Researcher: The target is a DUF3006 domain-containing protein from Bacillales, and the binder is a nanobody. The site mixes greasy and charged chemistry: helix residues Pro49, Tyr53, Ile57 and Ala58 offer nonpolar surface, while Asp7, Glu27 and Glu54 are acidic and Lys50 and Lys67 basic. A binder has to cover the first group without leaving the charges poorly matched. Here are the two chains, each numbered sequentially from its first residue.

Target sequence: MGVIFTDYGIEISIENGRYFLNYDEGELVPQFRTIEITFEEAEKAKLSPKDAYEVIIAFQNKELREKMKNNE

Starting nanobody: QVQLAETGGGLVQPGGARTLSCAASESSSNIILMGWYRQAPGKPRELVAEIVSERFIRYGDSLKGRFTISRDNAANTVNLQMNNLAPEDTALYYCNALVYRRRGPHRYWGQGTQVTVSS

Modeller: In the starting model, binder Ile32 and Leu98 pack against target Tyr53, Phe56 lies on target Glu54, and Tyr100 covers target Tyr8 and Pro49. Binder Arg107 sits over target Glu27. Structures and rankings alike are computed, not measured, so any predicted effect on binding may be wrong.

Researcher: Start in CDR1 with p.Leu33Val. What does Leu33 do, and does a smaller nonpolar side chain serve?

Modeller: Leu33 only grazes target Tyr53 and Ile57. The edit ranks worse, so the parent stays. The model finds no reliable placement for Val33; lost nonpolar bulk may contribute.

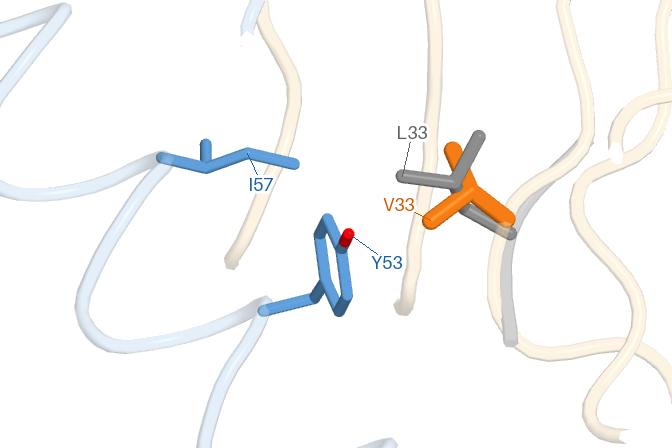
Close-up of p.Leu33Val with target Tyr53 and Ile57; the old side chain is gray, the new one orange and the target's residues blue. In every panel, a dashed line is a polar contact in that particular model; the text follows the consensus of the predictions, so the two can differ.

Researcher: Next, p.Ile57Thr/p.Arg102Gly, in CDR2 and CDR3. Binder Ile57 uses its backbone to hydrogen-bond target Asn61, and Arg102 has no steady contact.

Modeller: The pair is predicted to be highly damaging, and the parent is kept. Neither new residue can be placed with confidence. Thr57 still has a backbone, so the old hydrogen bond alone doesn't explain the loss, and the two edits can't be separated.

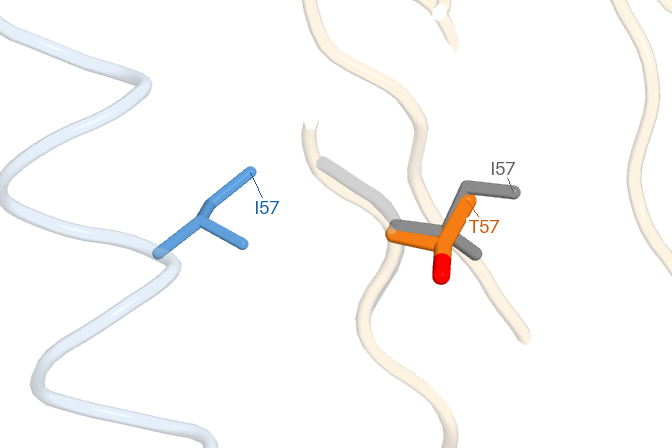
Close-up of p.Ile57Thr, the variant laid onto the earlier design's pose, with target Ile57 drawn.

Researcher: What about p.Glu50Tyr/p.Arg58Asp? Both are in CDR2: Glu50 lightly touches target Ile57 and Gln60, and Arg58 packs on Gln60.

Modeller: It underperforms by a wide margin in silico, leaving the parent unchanged. The predicted interface becomes unreliable. Arg58Asp swaps a long basic side chain for a short acidic one, which plausibly costs reach over Gln60, but Glu50Tyr may be equally at fault.

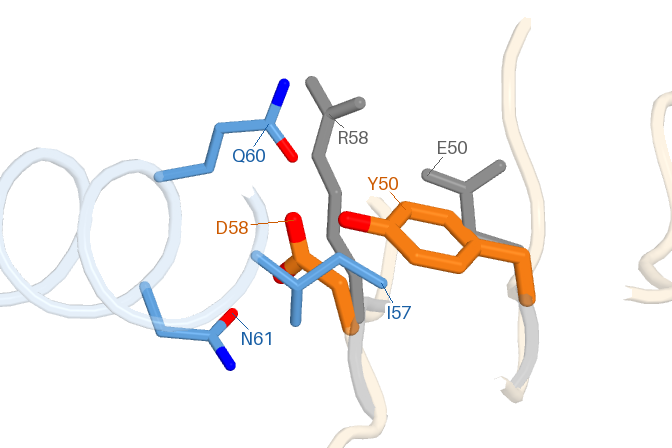
Close-up of p.Glu50Tyr/p.Arg58Asp, the variant laid onto the earlier design's pose, with target Ile57, Gln60 and Asn61 drawn.

Researcher: Ser29 in CDR1 is small and makes only slight contact with target Lys50. Could p.Ser29Tyr add useful surface?

Modeller: It is predicted to bind far more weakly; the parent stands. No dependable contacts emerge for Tyr29. The likely problem is size: a bulky aromatic ring replaces a small polar side chain.

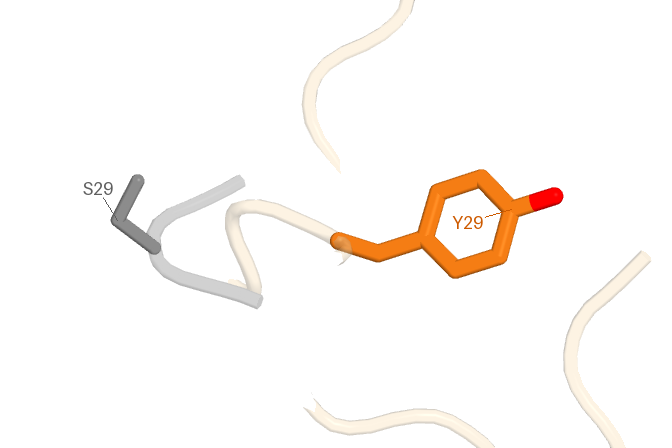
Close-up of p.Ser29Tyr, the variant laid onto the earlier design's pose, with no target residue close enough to be drawn.

Researcher: Back in CDR2, consider p.Arg58Tyr/p.Tyr59Gly. Arg58 packs on target Gln60, and its neighbor Tyr59 brushes target Leu64.

Modeller: This round ranks far worse, and the parent is retained. The model can't settle where either new residue goes. Removing the Tyr59 side chain gives up nonpolar surface, a possible cost, though the pair doesn't show which edit matters more.

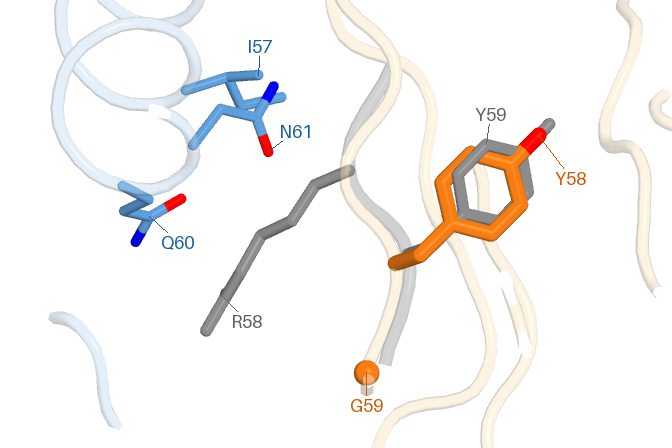
Close-up of p.Arg58Tyr/p.Tyr59Gly, the variant laid onto the earlier design's pose, with target Ile57, Gln60 and Asn61 drawn.

Researcher: Move to CDR3 with p.Tyr100Met/p.Arg101Glu. Tyr100 packs on target Tyr8 and Pro49; Arg101 has no lasting contact.

Modeller: The pair ranks better and becomes the new parent. Met100 covers the same Tyr8 and Pro49, while Glu101 still touches nothing steadily. Met is nonpolar and suits that patch, but the unchanged contacts don't explain the gain, and neither edit can claim it alone.

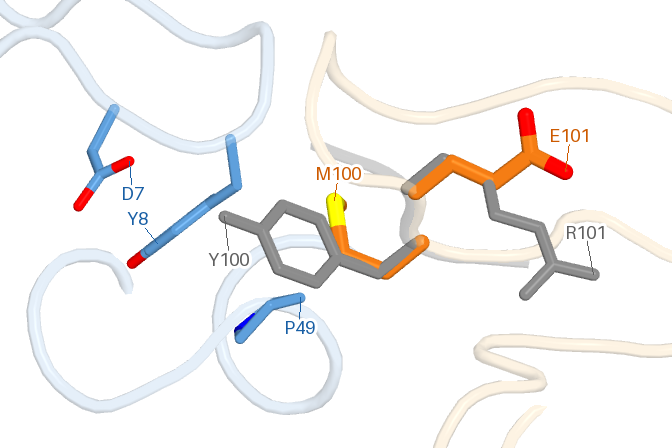
Close-up of p.Tyr100Met/p.Arg101Glu with target Asp7, Tyr8 and Pro49 drawn.

Researcher: On this parent, with Met100 and Glu101, how does p.Leu33Val behave? Leu33 still has only light contact with target Tyr53 and Ile57.

Modeller: It is predicted to be strongly damaging, so Leu33 remains in the parent. Again Val33 has no trustworthy placement. Less nonpolar bulk could matter, but such light starting contacts hardly account for so large a drop.

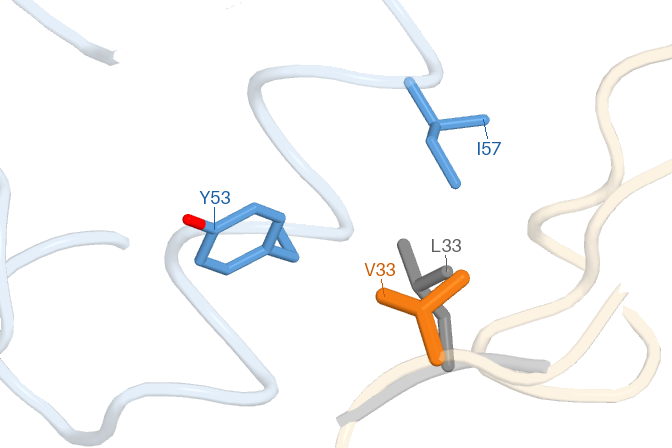
Close-up of p.Leu33Val on the Met100/Glu101 parent, with target Tyr53 and Ile57 drawn.

Researcher: And p.Arg107Thr, also in CDR3? Arg107 packs on target Glu27.

Modeller: The edit underperforms badly in silico and is not carried forward. The modelled contacts of Thr107 are too uncertain to read. Thr is shorter and uncharged, so it probably can't replace a basic side chain beside acidic Glu27.

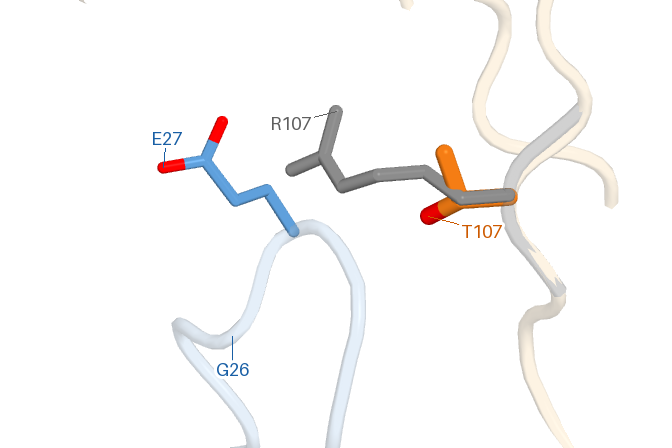
Close-up of p.Arg107Thr, the variant laid onto the earlier design's pose, with target Gly26 and Glu27 drawn.

Researcher: Gly104 has no steady target contact. What does p.Gly104Arg do in that CDR3 loop?

Modeller: It outperforms the parent in silico and replaces it. Arg104 itself makes no steady contact, but nearby Arg103 now forms a salt bridge with target Asp7. Opposite charges make that pairing sensible; whether it causes the gain remains open.

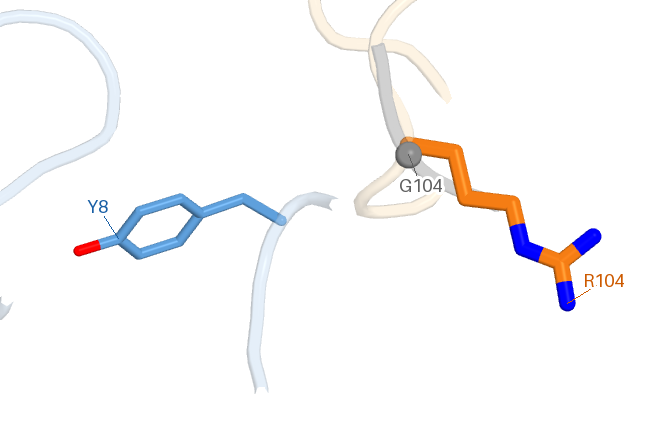
Close-up of p.Gly104Arg with target Tyr8 drawn.

Researcher: With Arg104 in the parent, try p.Arg58Gly. That removes the whole side chain resting on target Gln60.

Modeller: It ranks worse, and Arg58 stays. Gly58 only skims target Ile57 and Asn61. Elsewhere Glu50 packs on Ile57 and Arg107 hydrogen-bonds the backbone of Gly26, but Phe56 loses its packing on Ala58. The missing side chain over Gln60 is the likeliest cost.

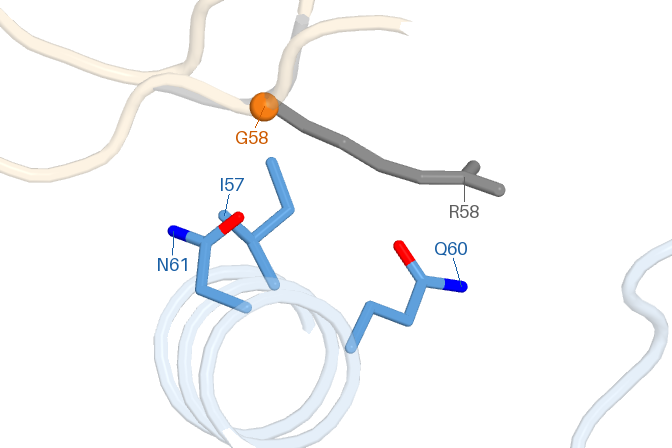
Close-up of p.Arg58Gly with target Ile57, Gln60 and Asn61 drawn.

Researcher: Then test the new salt bridge directly: p.Arg103Gly takes away the partner of target Asp7.

Modeller: The edit is predicted to be tolerated, ranking about level with the parent, which is kept. Gly103 lightly touches target Tyr8 and Gly9, and Pro105 now packs on Gly9. That packing may offset the lost charge pair, which looks dispensable here.

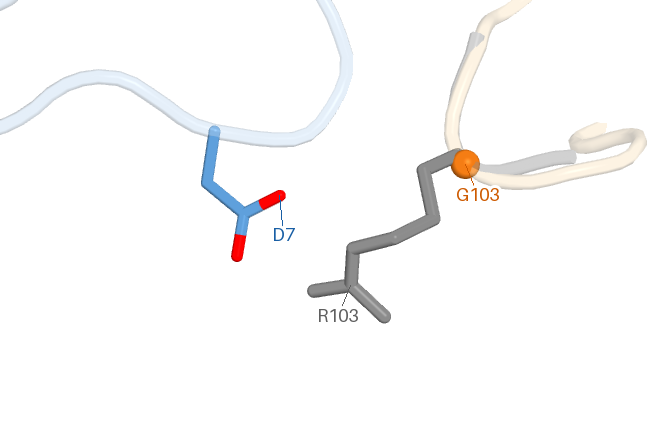
Close-up of p.Arg103Gly with target Asp7 drawn.

Researcher: In CDR2, Phe56 packs on target Glu54 and Ala58. Does p.Phe56Leu keep enough nonpolar surface?

Modeller: It is predicted to bind much more weakly, so Phe56 remains. Leu56 still packs on Glu54 and Ala58 and adds Ile57. However, Val52 loses its packing on Tyr53, and Ser53 loses its hydrogen bond to Glu54. The smaller, nonaromatic side chain may support its neighbors less well.

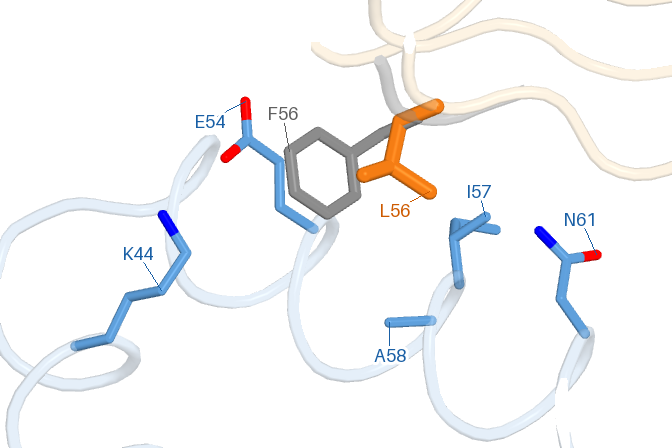
Close-up of p.Phe56Leu with target Lys44, Glu54, Ile57, Ala58 and Asn61 drawn.

Researcher: If position 58 needs length and positive charge, p.Arg58Lys should be a gentle test. The parent's Arg58 packs on target Gln60.

Modeller: Even so, it ranks worse and the parent stays. Lys58 packs on Gln60 and also hydrogen-bonds it, so local contact is not what's missing. Arg107 loses its packing on Glu27, a more plausible cost, though why a change at 58 reaches that far is unclear.

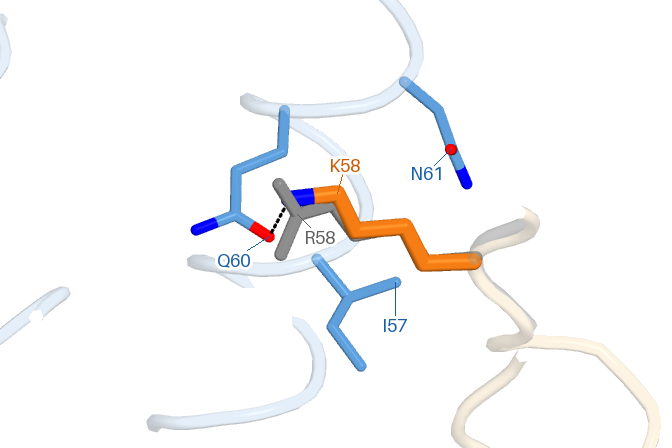
Close-up of p.Arg58Lys with target Ile57, Gln60 and Asn61 drawn.

Researcher: Now p.Arg103Lys/p.Pro105Gly in CDR3. Arg103 pairs with target Asp7; Pro105 lightly touches Tyr8, Gly9 and Tyr53.

Modeller: The pair is predicted to be damaging and is dropped. Lys103 keeps the charge but only grazes Asp7, Tyr8 and Gly9, and Gly105 has no steady contact. Leu33 packs on Tyr53 and Arg58 hydrogen-bonds Gln60, yet Phe56 loses Ala58 and Arg107 loses Glu27. Those losses may outweigh the gains; the pair doesn't say which edit is responsible.

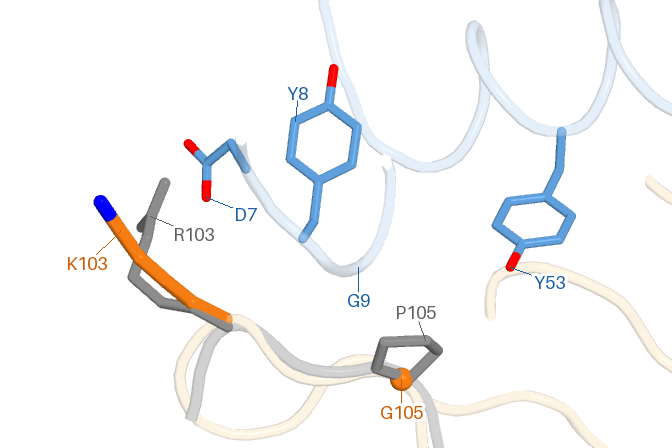
Close-up of p.Arg103Lys/p.Pro105Gly with target Asp7, Tyr8, Gly9 and Tyr53 drawn.

Researcher: Ser28 in CDR1 makes no steady contact. Does p.Ser28Asp, adding a negative charge, change anything?

Modeller: Hardly: it ranks about the same, and the parent is unchanged. Asp28 also lacks a steady target contact, which fits a neutral result.

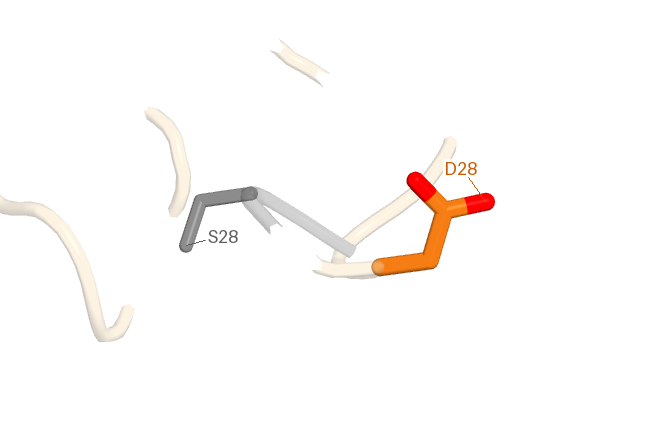
Close-up of p.Ser28Asp, the old binder laid onto the new pose, with no target residue close enough to be drawn.

Researcher: Next is p.Leu33Met/p.Arg58Val. Leu33 grazes target Tyr53 and Ile57, while Arg58 packs on Gln60.

Modeller: This round ranks far worse, so both parent residues stay. The model offers no clear position for either replacement. Val58 lacks the charge and length of Arg, a likely handicap beside polar Gln60, but Leu33Met can't be cleared of blame.

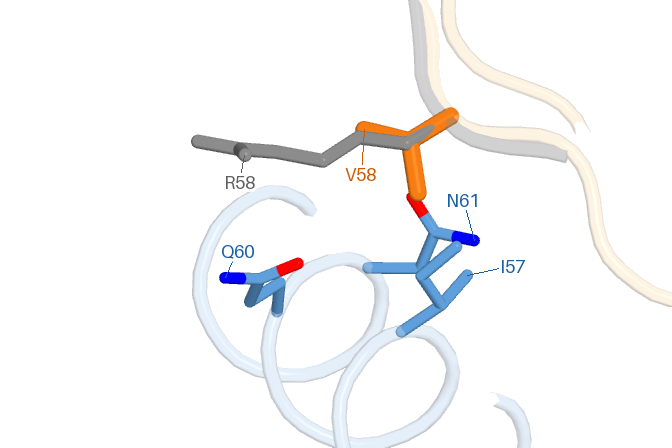
Close-up of p.Arg58Val, the variant laid onto the earlier design's pose, with target Ile57, Gln60 and Asn61 drawn.

Researcher: Finally for position 33, consider p.Leu33Val alone on the parent that carries Met100, Glu101 and Arg104. Leu33 still makes only light contact with Tyr53 and Ile57.

Modeller: Here it is predicted to be advantageous and joins the parent. Val33 packs on target Tyr53, a reasonable nonpolar match. Glu50 also packs on Ile57, Arg58 hydrogen-bonds Gln60, and Pro105 packs on Gly9. Arg104 is the only difference from the parent on which this edit ranked far worse, but the contacts don't explain the reversal.

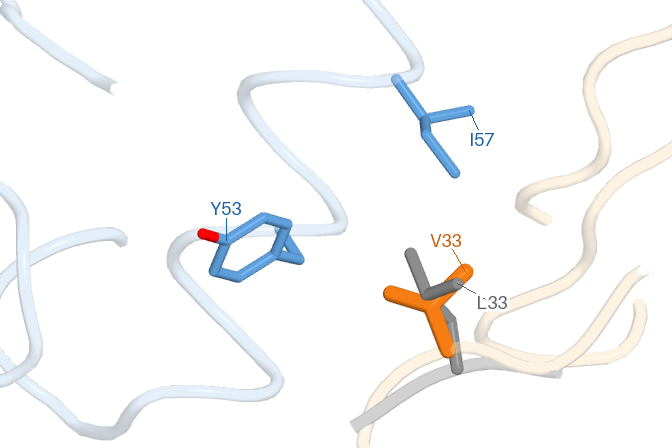
Close-up of p.Leu33Val on the Arg104-containing parent, with target Tyr53 and Ile57 drawn.

Researcher: Which design is best overall, then?

Modeller: The last parent, carrying p.Leu33Val/p.Tyr100Met/p.Arg101Glu/p.Gly104Arg. It ranks far better than the starting nanobody, with moderate confidence in its predicted interface.

Best design: QVQLAETGGGLVQPGGARTLSCAASESSSNIIVMGWYRQAPGKPRELVAEIVSERFIRYGDSLKGRFTISRDNAANTVNLQMNNLAPEDTALYYCNALVMERRRPHRYWGQGTQVTVSS

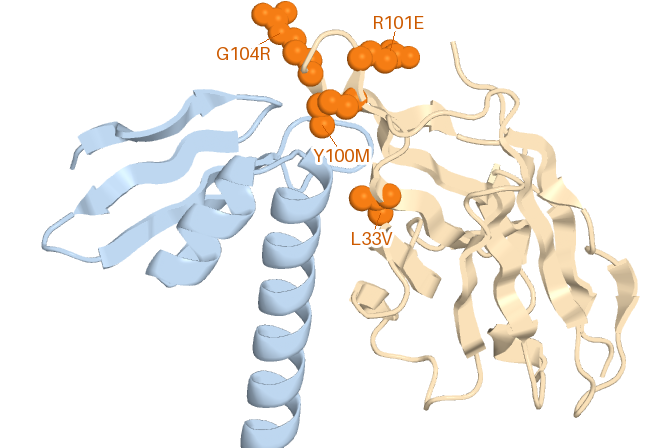
The whole final complex, with the target pale blue, the binder pale orange and the side chains that differ from the start shown as orange spheres.

Researcher: What does this target want from a binder?

Modeller: The predictions favor a nonpolar core around target Pro49 and Tyr53, built from binder Ile32, Val52, Leu98 and Met100. Phe56 is worth keeping over Glu54 and Ala58, since Leu ranks far worse despite touching both. Met100 is favored only together with Glu101.

Researcher: And the polar edge?

Modeller: Keep Arg107 near target Glu27; Thr fares far worse. Keep Arg58 over Gln60: Gly and Lys each rank worse alone, and Asp, Tyr and Val all fail in pairs, where the blame is shared. Arg104 is favored without a steady contact of its own. Arg103 can pair with Asp7, but Gly103 ranks about the same, so that salt bridge seems optional.

Researcher: What should a designer avoid?

Modeller: Avoid a bulky aromatic at position 29, and treat changes to the Ile57 and Tyr59 region cautiously, because those were only tested in pairs. Position 28 tolerates Asp. Position 33 is the warning: Val loses on two parents and wins on a third, so the predictions favor retesting it whenever CDR3 changes.